# Mutating a minibinder against a Pseudomonas DUF1652 protein

An aspartate stands among nonpolar helix residues, beside an exposed strand edge, at the modelled binding site of this Pseudomonas DUF1652 domain-containing protein.

Target: MKCMSLPRACELINIYFQPLAFEAALDAPQSLHACVFDPASGERLLTVLGIHCNTSPTLHDVKRIIRTIESDLQIVMPSVRSGALPATL

Starting 85-residue binder: SNLAIYFIIAYGMLNGMSEEEVEKNALKIAKEFYKVLKKSGKNLRMRFKFGKRSVEVDFSSRKFSPKEIAEIILRFYRKFKREAQ

Folding the sequences together gives this model.
Amino acid sequence: MKCMSLPRACELINIYFQPLAFEAALDAPQSLHACVFDPASGERLLTVLGIHCNTSPTLHDVKRIIRTIESDLQIVMPSVRSGALPATL
Amino acid sequence: SNLAIYFIIAYGMLNGMSEEEVEKNALKIAKEFYKVLKKSGKNLRMRFKFGKRSVEVDFSSRKFSPKEIAEIILRFYRKFKREAQ
Repeated sequence: MKCMSLPRACELINIYFQPLAFEAALDAPQSLHACVFDPASGERLLTVLGIHCNTSPTLHDVKRIIRTIESDLQIVMPSVRSGALPATL
Repeated sequence: SNLAIYFIIAYGMLNGMSEEEVEKNALKIAKEFYKVLKKSGKNLRMRFKFGKRSVEVDFSSRKFSPKEIAEIILRFYRKFKREAQ
């Protein structure tokens, strides 16, 4: 099973959500929090807390984190549709 | 320091209600939240809690009606209810 560093995982997630800005950090063992920002205004759009993640996530972990954030984001911003994002993640 | 005000919606607050009751409560909460947002101008966030996971939404960056806020509350409730199954 291939693992990656947490910074690398966050980089992949950031790329996926462009043009939105994404920041994340572990705030407890195996607990990630993530913030999604509007890059034009710098305002926080969404903060997701308590995402299960460790320091050596796999690609499956990254995809799960993306789906969690994307699902929440679609509730707040329905115009950001799954059809506008790559289906291959 | 950060003086943001939070409305906190725990999944259990809406659990056990009929769909109609959930809709009425979501609208009631949204209207109260909207009054505070318009009256005070403070930076308000709504926090949706489900077990160890929470989602915070900042409504100040975009114009939201009470109906739109209520719909967001309902969609998070339905999502968390599905996740609980």

That aspartate is the target's Asp72. The binder's third strand pairs with target Thr47 and Leu49, while its second helix lies against target Ile75 and Val76. Nothing here was measured: every structure and effect comes from computation. Each step mutates the parent sequence, the best binder so far.

## Step 1: S54P/V55I/V57I/S61E

Binder strand residues Ser54, Val55 and Val57 touch target Leu49, Leu46/Asp72 and Val76 respectively, and loop residue Ser61 hydrogen-bonds to target Glu43. What does replacing all four do?

Prediction: The mutations are tolerated, but not kept. Pro54 retains the backbone bond to target Leu49, and the isoleucines touch target Asp72 and Val76. Glu61 loses target Glu43, but binder Asn43 picks it up, perhaps compensating.

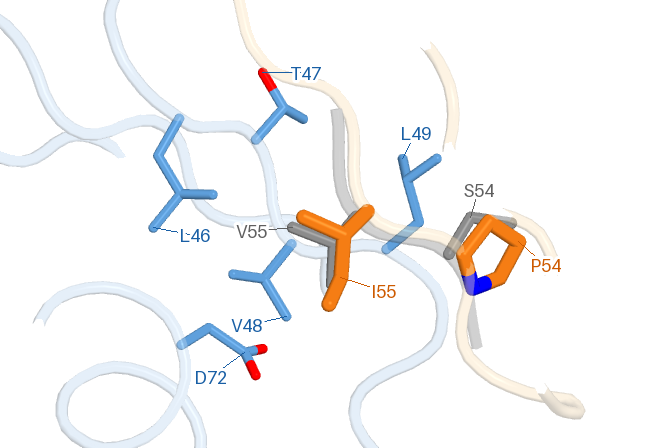
V55I and S54P near target Leu46, Leu49 and Asp72, with old side chains gray, new ones orange and target residues blue. Here and below, any dashes link polar atoms that lie close in one sampled model; the text counts only contacts that most of the models share.

## Step 2: N2K/R53Q/E56Y/K79Y

Binder Arg53 and Lys79 both form salt bridges with target Asp72, Glu56 pairs with target Thr47, and Asn2 has no steady contact. How does this combination fare?

Prediction: It underperforms in silico. Gln53 shifts to target Val48, Tyr79 rests on target Ser71 and Ile75, and Tyr56 keeps the pairing. Losing both salt bridges at once may be the cost.

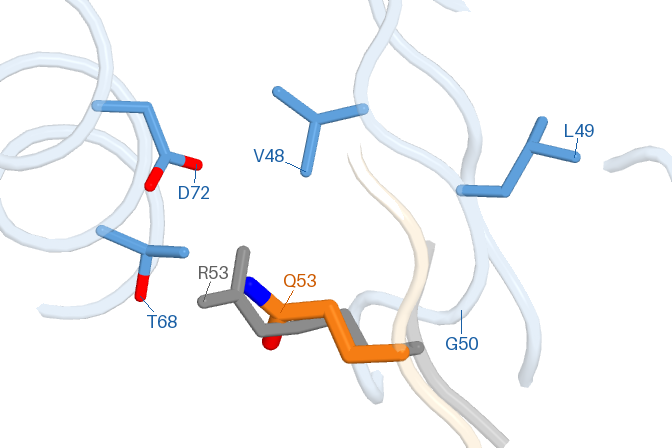
R53Q near target Val48, Thr68 and Asp72.

## Step 3: N2D/R53E/R75E/F76Y

Besides Asn2 and Arg53, this changes two binder helix residues: Arg75, against target Ile75, and Phe76, against target Asp72, Ile75 and Val76. What follows?

Prediction: The set is severely damaging, leaving no reliable complex. Glu53 could repel target Asp72, and Tyr76 could bury a hydroxyl.

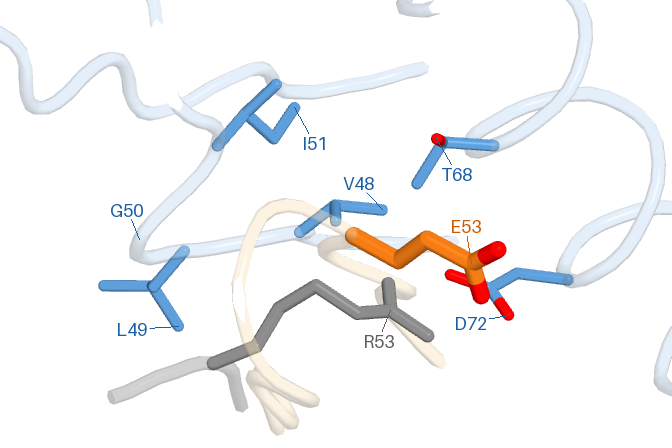
R53E overlaid on the parent's pose, near target Thr68 and Asp72.

## Step 4: K52P/R53T/E56G/S61T

Binder Lys52 grazes target Leu49 and Gly50, while Arg53, Glu56 and Ser61 engage target Asp72, Thr47 and Glu43 respectively. Does predicted binding change?

Prediction: Hardly, and the parent stays. Thr53 and Thr61 give up their polar contacts, but Gly56 still pairs through its backbone. Binder Lys79 and new loop contacts, including Lys63 with target Asp38, may cover the losses.

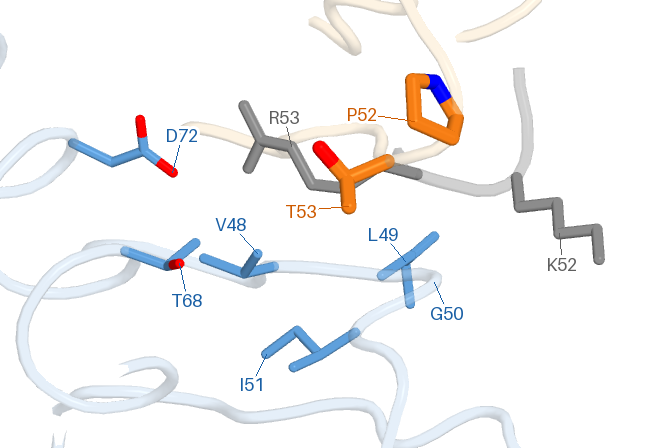
R53T and K52P near target Leu49, Gly50 and Asp72.

## Step 5: E68D

Binder Glu68, on the second helix, has no steady target contact. What does shortening it do?

Prediction: The variant draws level and is not kept. Asp68 preserves the charge and likewise stays clear of the target.

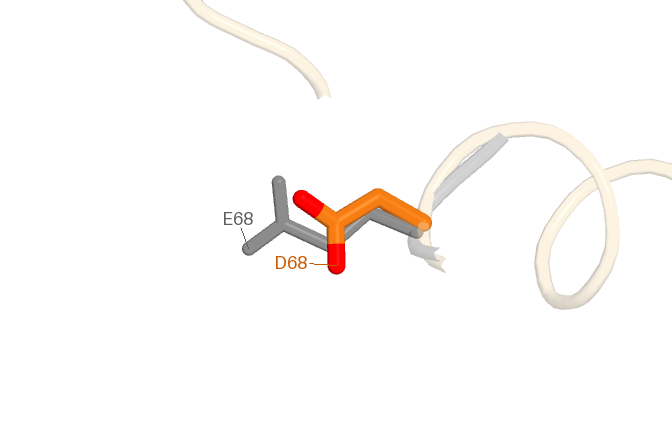
E68D, with no target residue nearby.

## Step 6: V55A/E56Y/D58S/F76K

Binder Val55 and Phe76 flank target Asp72, Glu56 pairs with target Thr47, and loop residue Asp58 brushes target Arg44. What is the combined effect?

Prediction: Predicted binding is much weaker, with no dependable pose. Shrinking Val55 while putting a charge in place of Phe76 probably dismantles the nonpolar packing.

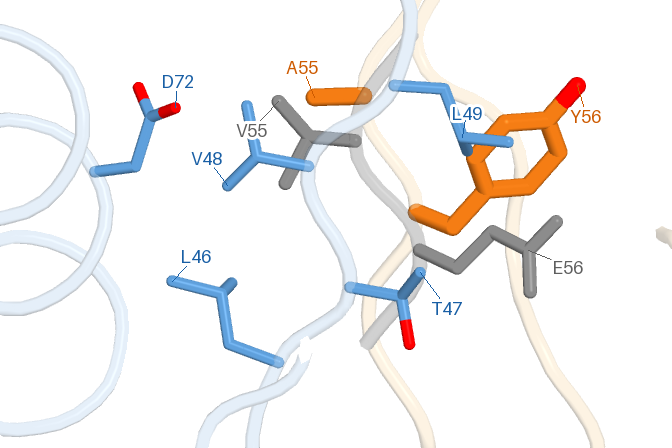
E56Y and V55A overlaid on the parent's pose, near target Leu46, Thr47 and Asp72.

## Step 7: R45D/R75V/F76W/K79H

Binder Arg45, on the second strand, sits near the like-charged target Arg44, while Arg75, Phe76 and Lys79 surround target Ile75. Where does this variant land?

Prediction: It comes out far behind, and the model cannot place it confidently. Tryptophan may be too bulky, outweighing any relief of charge repulsion, though no mutation is isolated.

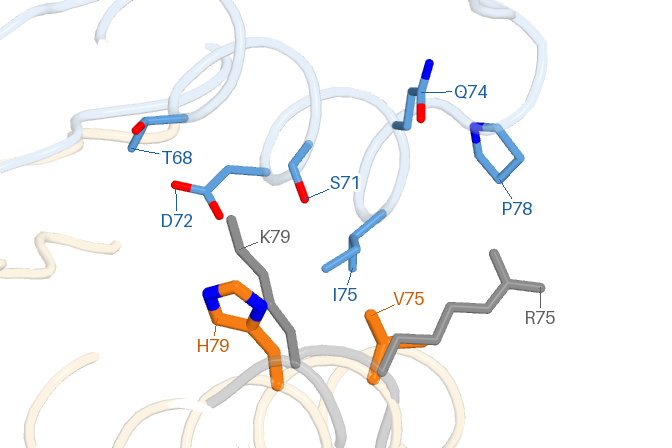
R75V and K79H overlaid on the parent's pose, near target Ser71, Asp72 and Ile75.

## Step 8: K79M

Binder Lys79 hydrogen-bonds to target Ser71, pairs its charge with target Asp72 and leans on target Ile75. How does methionine compare?

Prediction: It outperforms lysine in silico, and the variant becomes the parent sequence. Met79 touches target Ser71 and Ile75 without either polar bond. An uncharged side chain may be cheaper to bury here, while binder Arg53 still serves target Asp72.

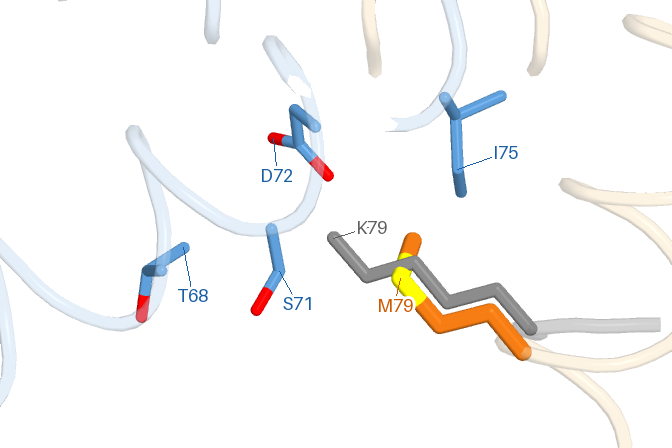
K79M near target Ser71, Asp72 and Ile75.

## Step 9: S54A

Binder Ser54 lies against target Leu49 and shares a backbone hydrogen bond with it. Does its hydroxyl matter?

Prediction: The mutation is neutral and is not adopted. Ala54 keeps both contacts, which apparently need no hydroxyl.

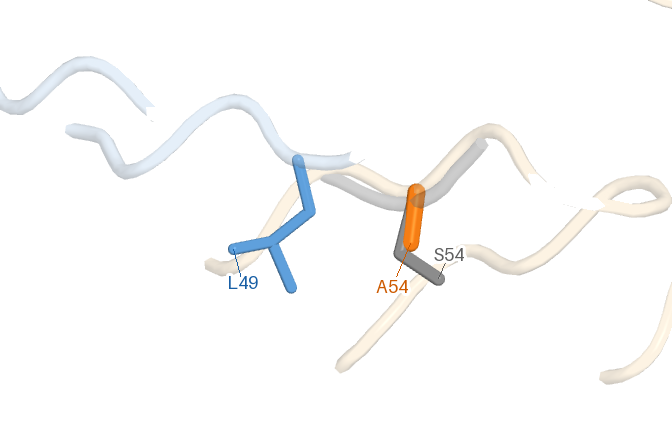
S54A beside target Leu49.

## Step 10: I5F

Binder Ile5, on the first strand, makes no lasting target contact. What does an aromatic ring do there?

Prediction: Little changes, so the parent remains. Phe5 does not engage the target either.

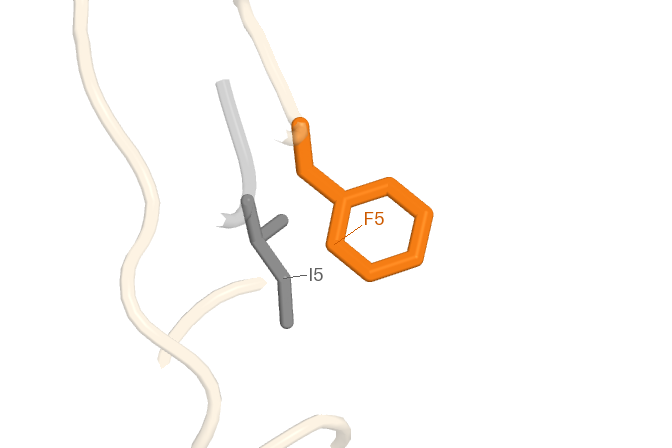
I5F, with no target residue in range.

## Step 11: E56L/D58Q/F64L/I72E

Binder Glu56 pairs with target Thr47, and Asp58 now has no steady partner. Loop residue Phe64 grazes target Val76, and helix residue Ile72 rests against it. How do the replacements fare?

Prediction: They greatly impair predicted binding, and no convincing pose emerges. Glu72 is a likely culprit, placing a charge against the target's valine.

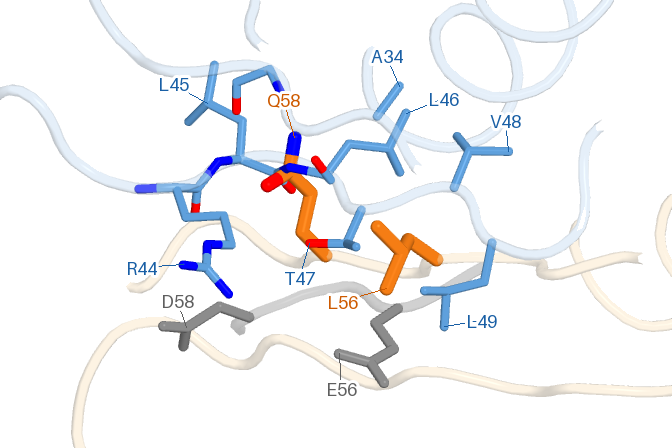
E56L and D58Q overlaid on the parent's pose, near target Arg44, Thr47 and Leu49.

## Step 12: A10D/S54A/K67E/M79T

Binder Ala10 (first strand) and Lys67 (second helix) lack steady contacts, Ser54 pairs with target Leu49, and Met79 touches target Ser71 and Ile75. What happens?

Prediction: The set is advantageous, and all four mutations are carried forward. Ala54 keeps its pairing, Thr79 only skims its predecessor's partners, and neither new acid engages the target. The contacts do not explain the gain, and S54A alone was neutral.

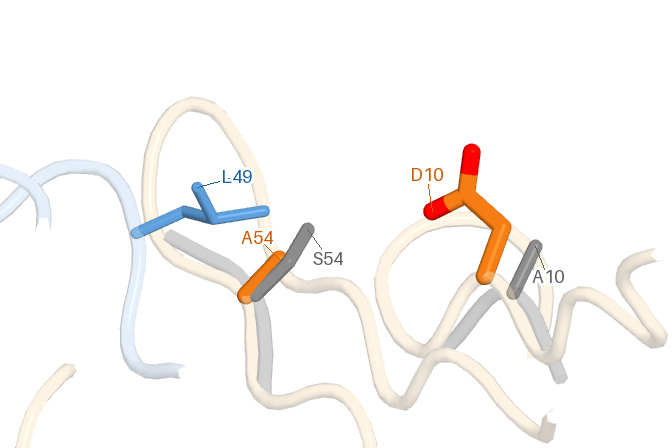
S54A and A10D, with target Leu49.

## Step 13: R47F/R53M/V55N/I72V

Binder Arg47, on the second strand, brushes target Leu49. Arg53 and Val55 meet target Asp72, and Ile72 touches target Val76. What results?

Prediction: The variant badly underperforms in silico, without a trustworthy pose. It removes the remaining salt bridge to target Asp72 and makes position 55 polar, either of which could contribute.

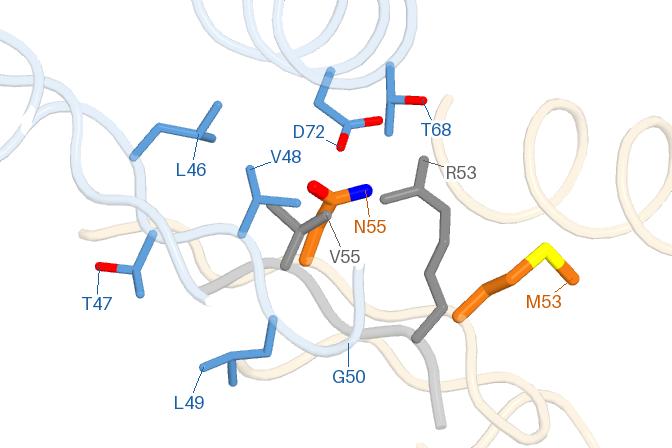
V55N and R53M overlaid on the parent's pose, near target Leu46 and Asp72.

## Step 14: Y6E/R47S/S61A/R62E

Binder Tyr6 has no steady contact, Arg47 skims target Leu49, and loop residues Ser61 and Arg62 touch target Glu43 and Met77 respectively. How much do they matter?

Prediction: The mutations are tolerated, though not retained. None of the new residues holds a target contact, but binder Lys63 gains a salt bridge with target Glu43. This edge of the interface seems adaptable.

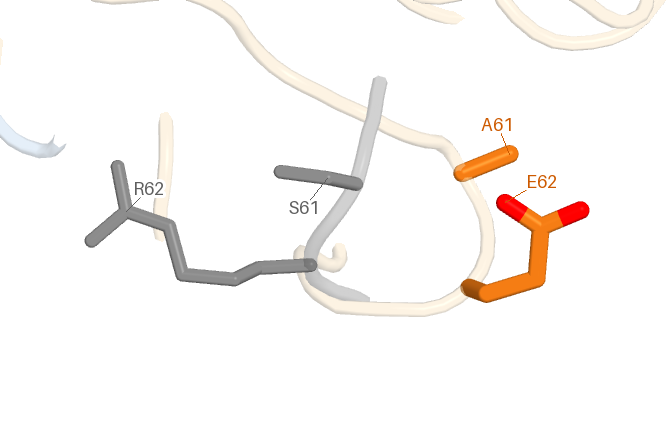
R62E and S61A, with the old binder overlaid on the new pose and no target residue nearby.

## Step 15: R75E

Binder Arg75 lies against target Ile75. What does reversing its charge do?

Prediction: Predicted binding is essentially unchanged, and the parent stands. Glu75 makes the same contact, probably through its carbon chain. This suggests that other mutations drove step 3, although the parent differed then.

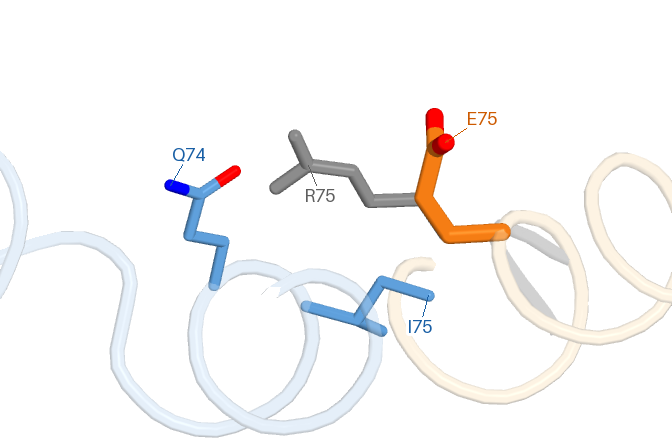
R75E near target Gln74 and Ile75.

## Step 16: A54L/V55Q/I72V/F76L

Binder Ala54 pairs with target Leu49, Val55 touches target Leu46 and Asp72, and Ile72 and Phe76 share target Val76. What is the verdict?

Prediction: The set is highly damaging, and the pose becomes uncertain. A polar residue at 55 and smaller ones at 72 and 76 plausibly loosen the nonpolar cluster.

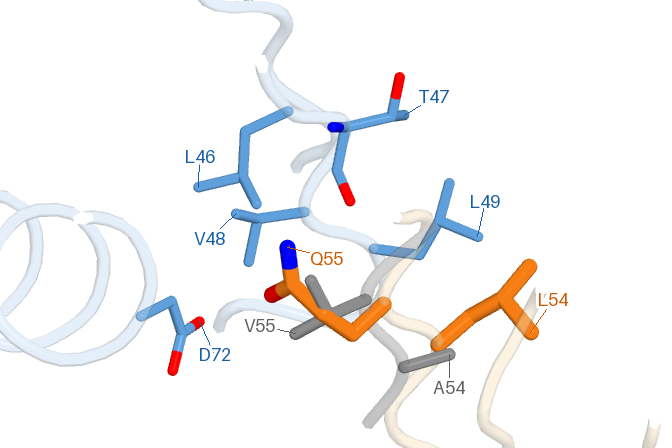
V55Q and A54L overlaid on the parent's pose, near target Leu46, Leu49 and Asp72.

## Step 17: L3I

Binder Leu3, in the N-terminal loop, has no steady target contact. Does its isomer behave differently?

Prediction: The two come out about even, so leucine stays. Ile3 also remains off the interface.

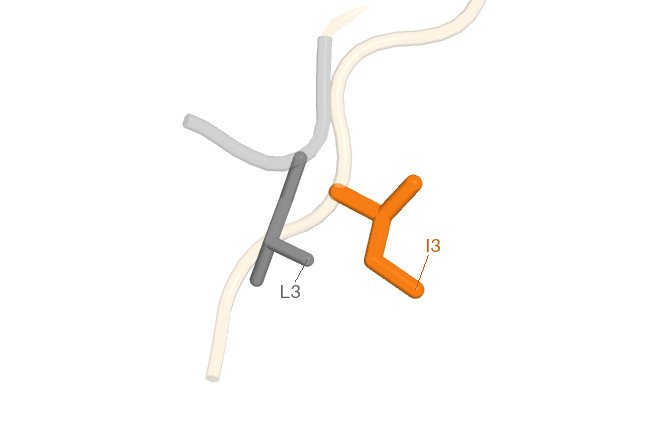
L3I, with no target residue close by.

## Step 18: K52Y/R53Q/A54P/R62N

Binder Lys52 grazes target Leu49 and Gly50, while Arg53, Ala54 and Arg62 engage target Asp72, Leu49 and Met77 respectively. How does this variant compare?

Prediction: It falls far behind in the prediction. Pro54 keeps its pairing, but Tyr52 and Asn62 lack steady contacts. Gln53 moves to target Val48, Leu49 and Ile51, and binder Phe76 loses target Asp72. With Lys79 already gone, leaving that acid unpaired may be costly.

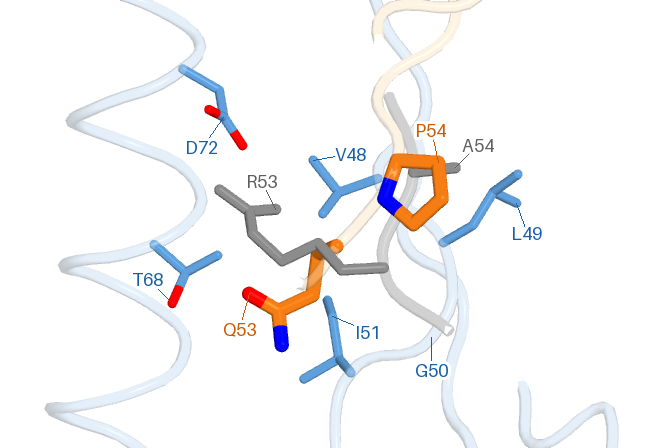
R53Q and A54P near target Val48, Leu49, Ile51 and Asp72.

## The resulting binder

The best design comes from step 12 and differs from the start by A10D/S54A/K67E/K79T. It far outperforms the start in silico, with a confidently modelled interface.

Final binder: SNLAIYFIIDYGMLNGMSEEEVEKNALKIAKEFYKVLKKSGKNLRMRFKFGKRAVEVDFSSRKFSPEEIAEIILRFYRTFKREAQ

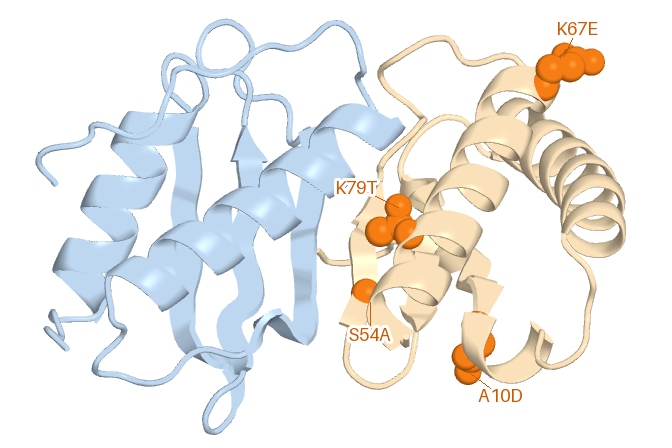
The whole final complex, with the target pale blue, the binder pale orange and mutated side chains as orange spheres.

## What this target wants

The predictions favor a binder strand whose positions 54 and 56 pair with target Leu49 and Thr47 through the backbone. Small side chains suffice there.

They also favor nonpolar packing against target Leu46, Ile75 and Val76: valine or isoleucine at binder positions 55 and 57, isoleucine at 72 and phenylalanine at 76. Every variant that changed 72 or 76, or made 55 smaller or polar, fared far worse, though always alongside other mutations.

Target Asp72 appears to want one positive partner. Binder Arg53 supplies it, and position 79 can then be uncharged methionine or threonine. Binder positions 61, 62 and 75 look more forgiving. The predictions argue against leaving target Asp72 unpaired, facing it with another acid, or bringing charge into the nonpolar cluster.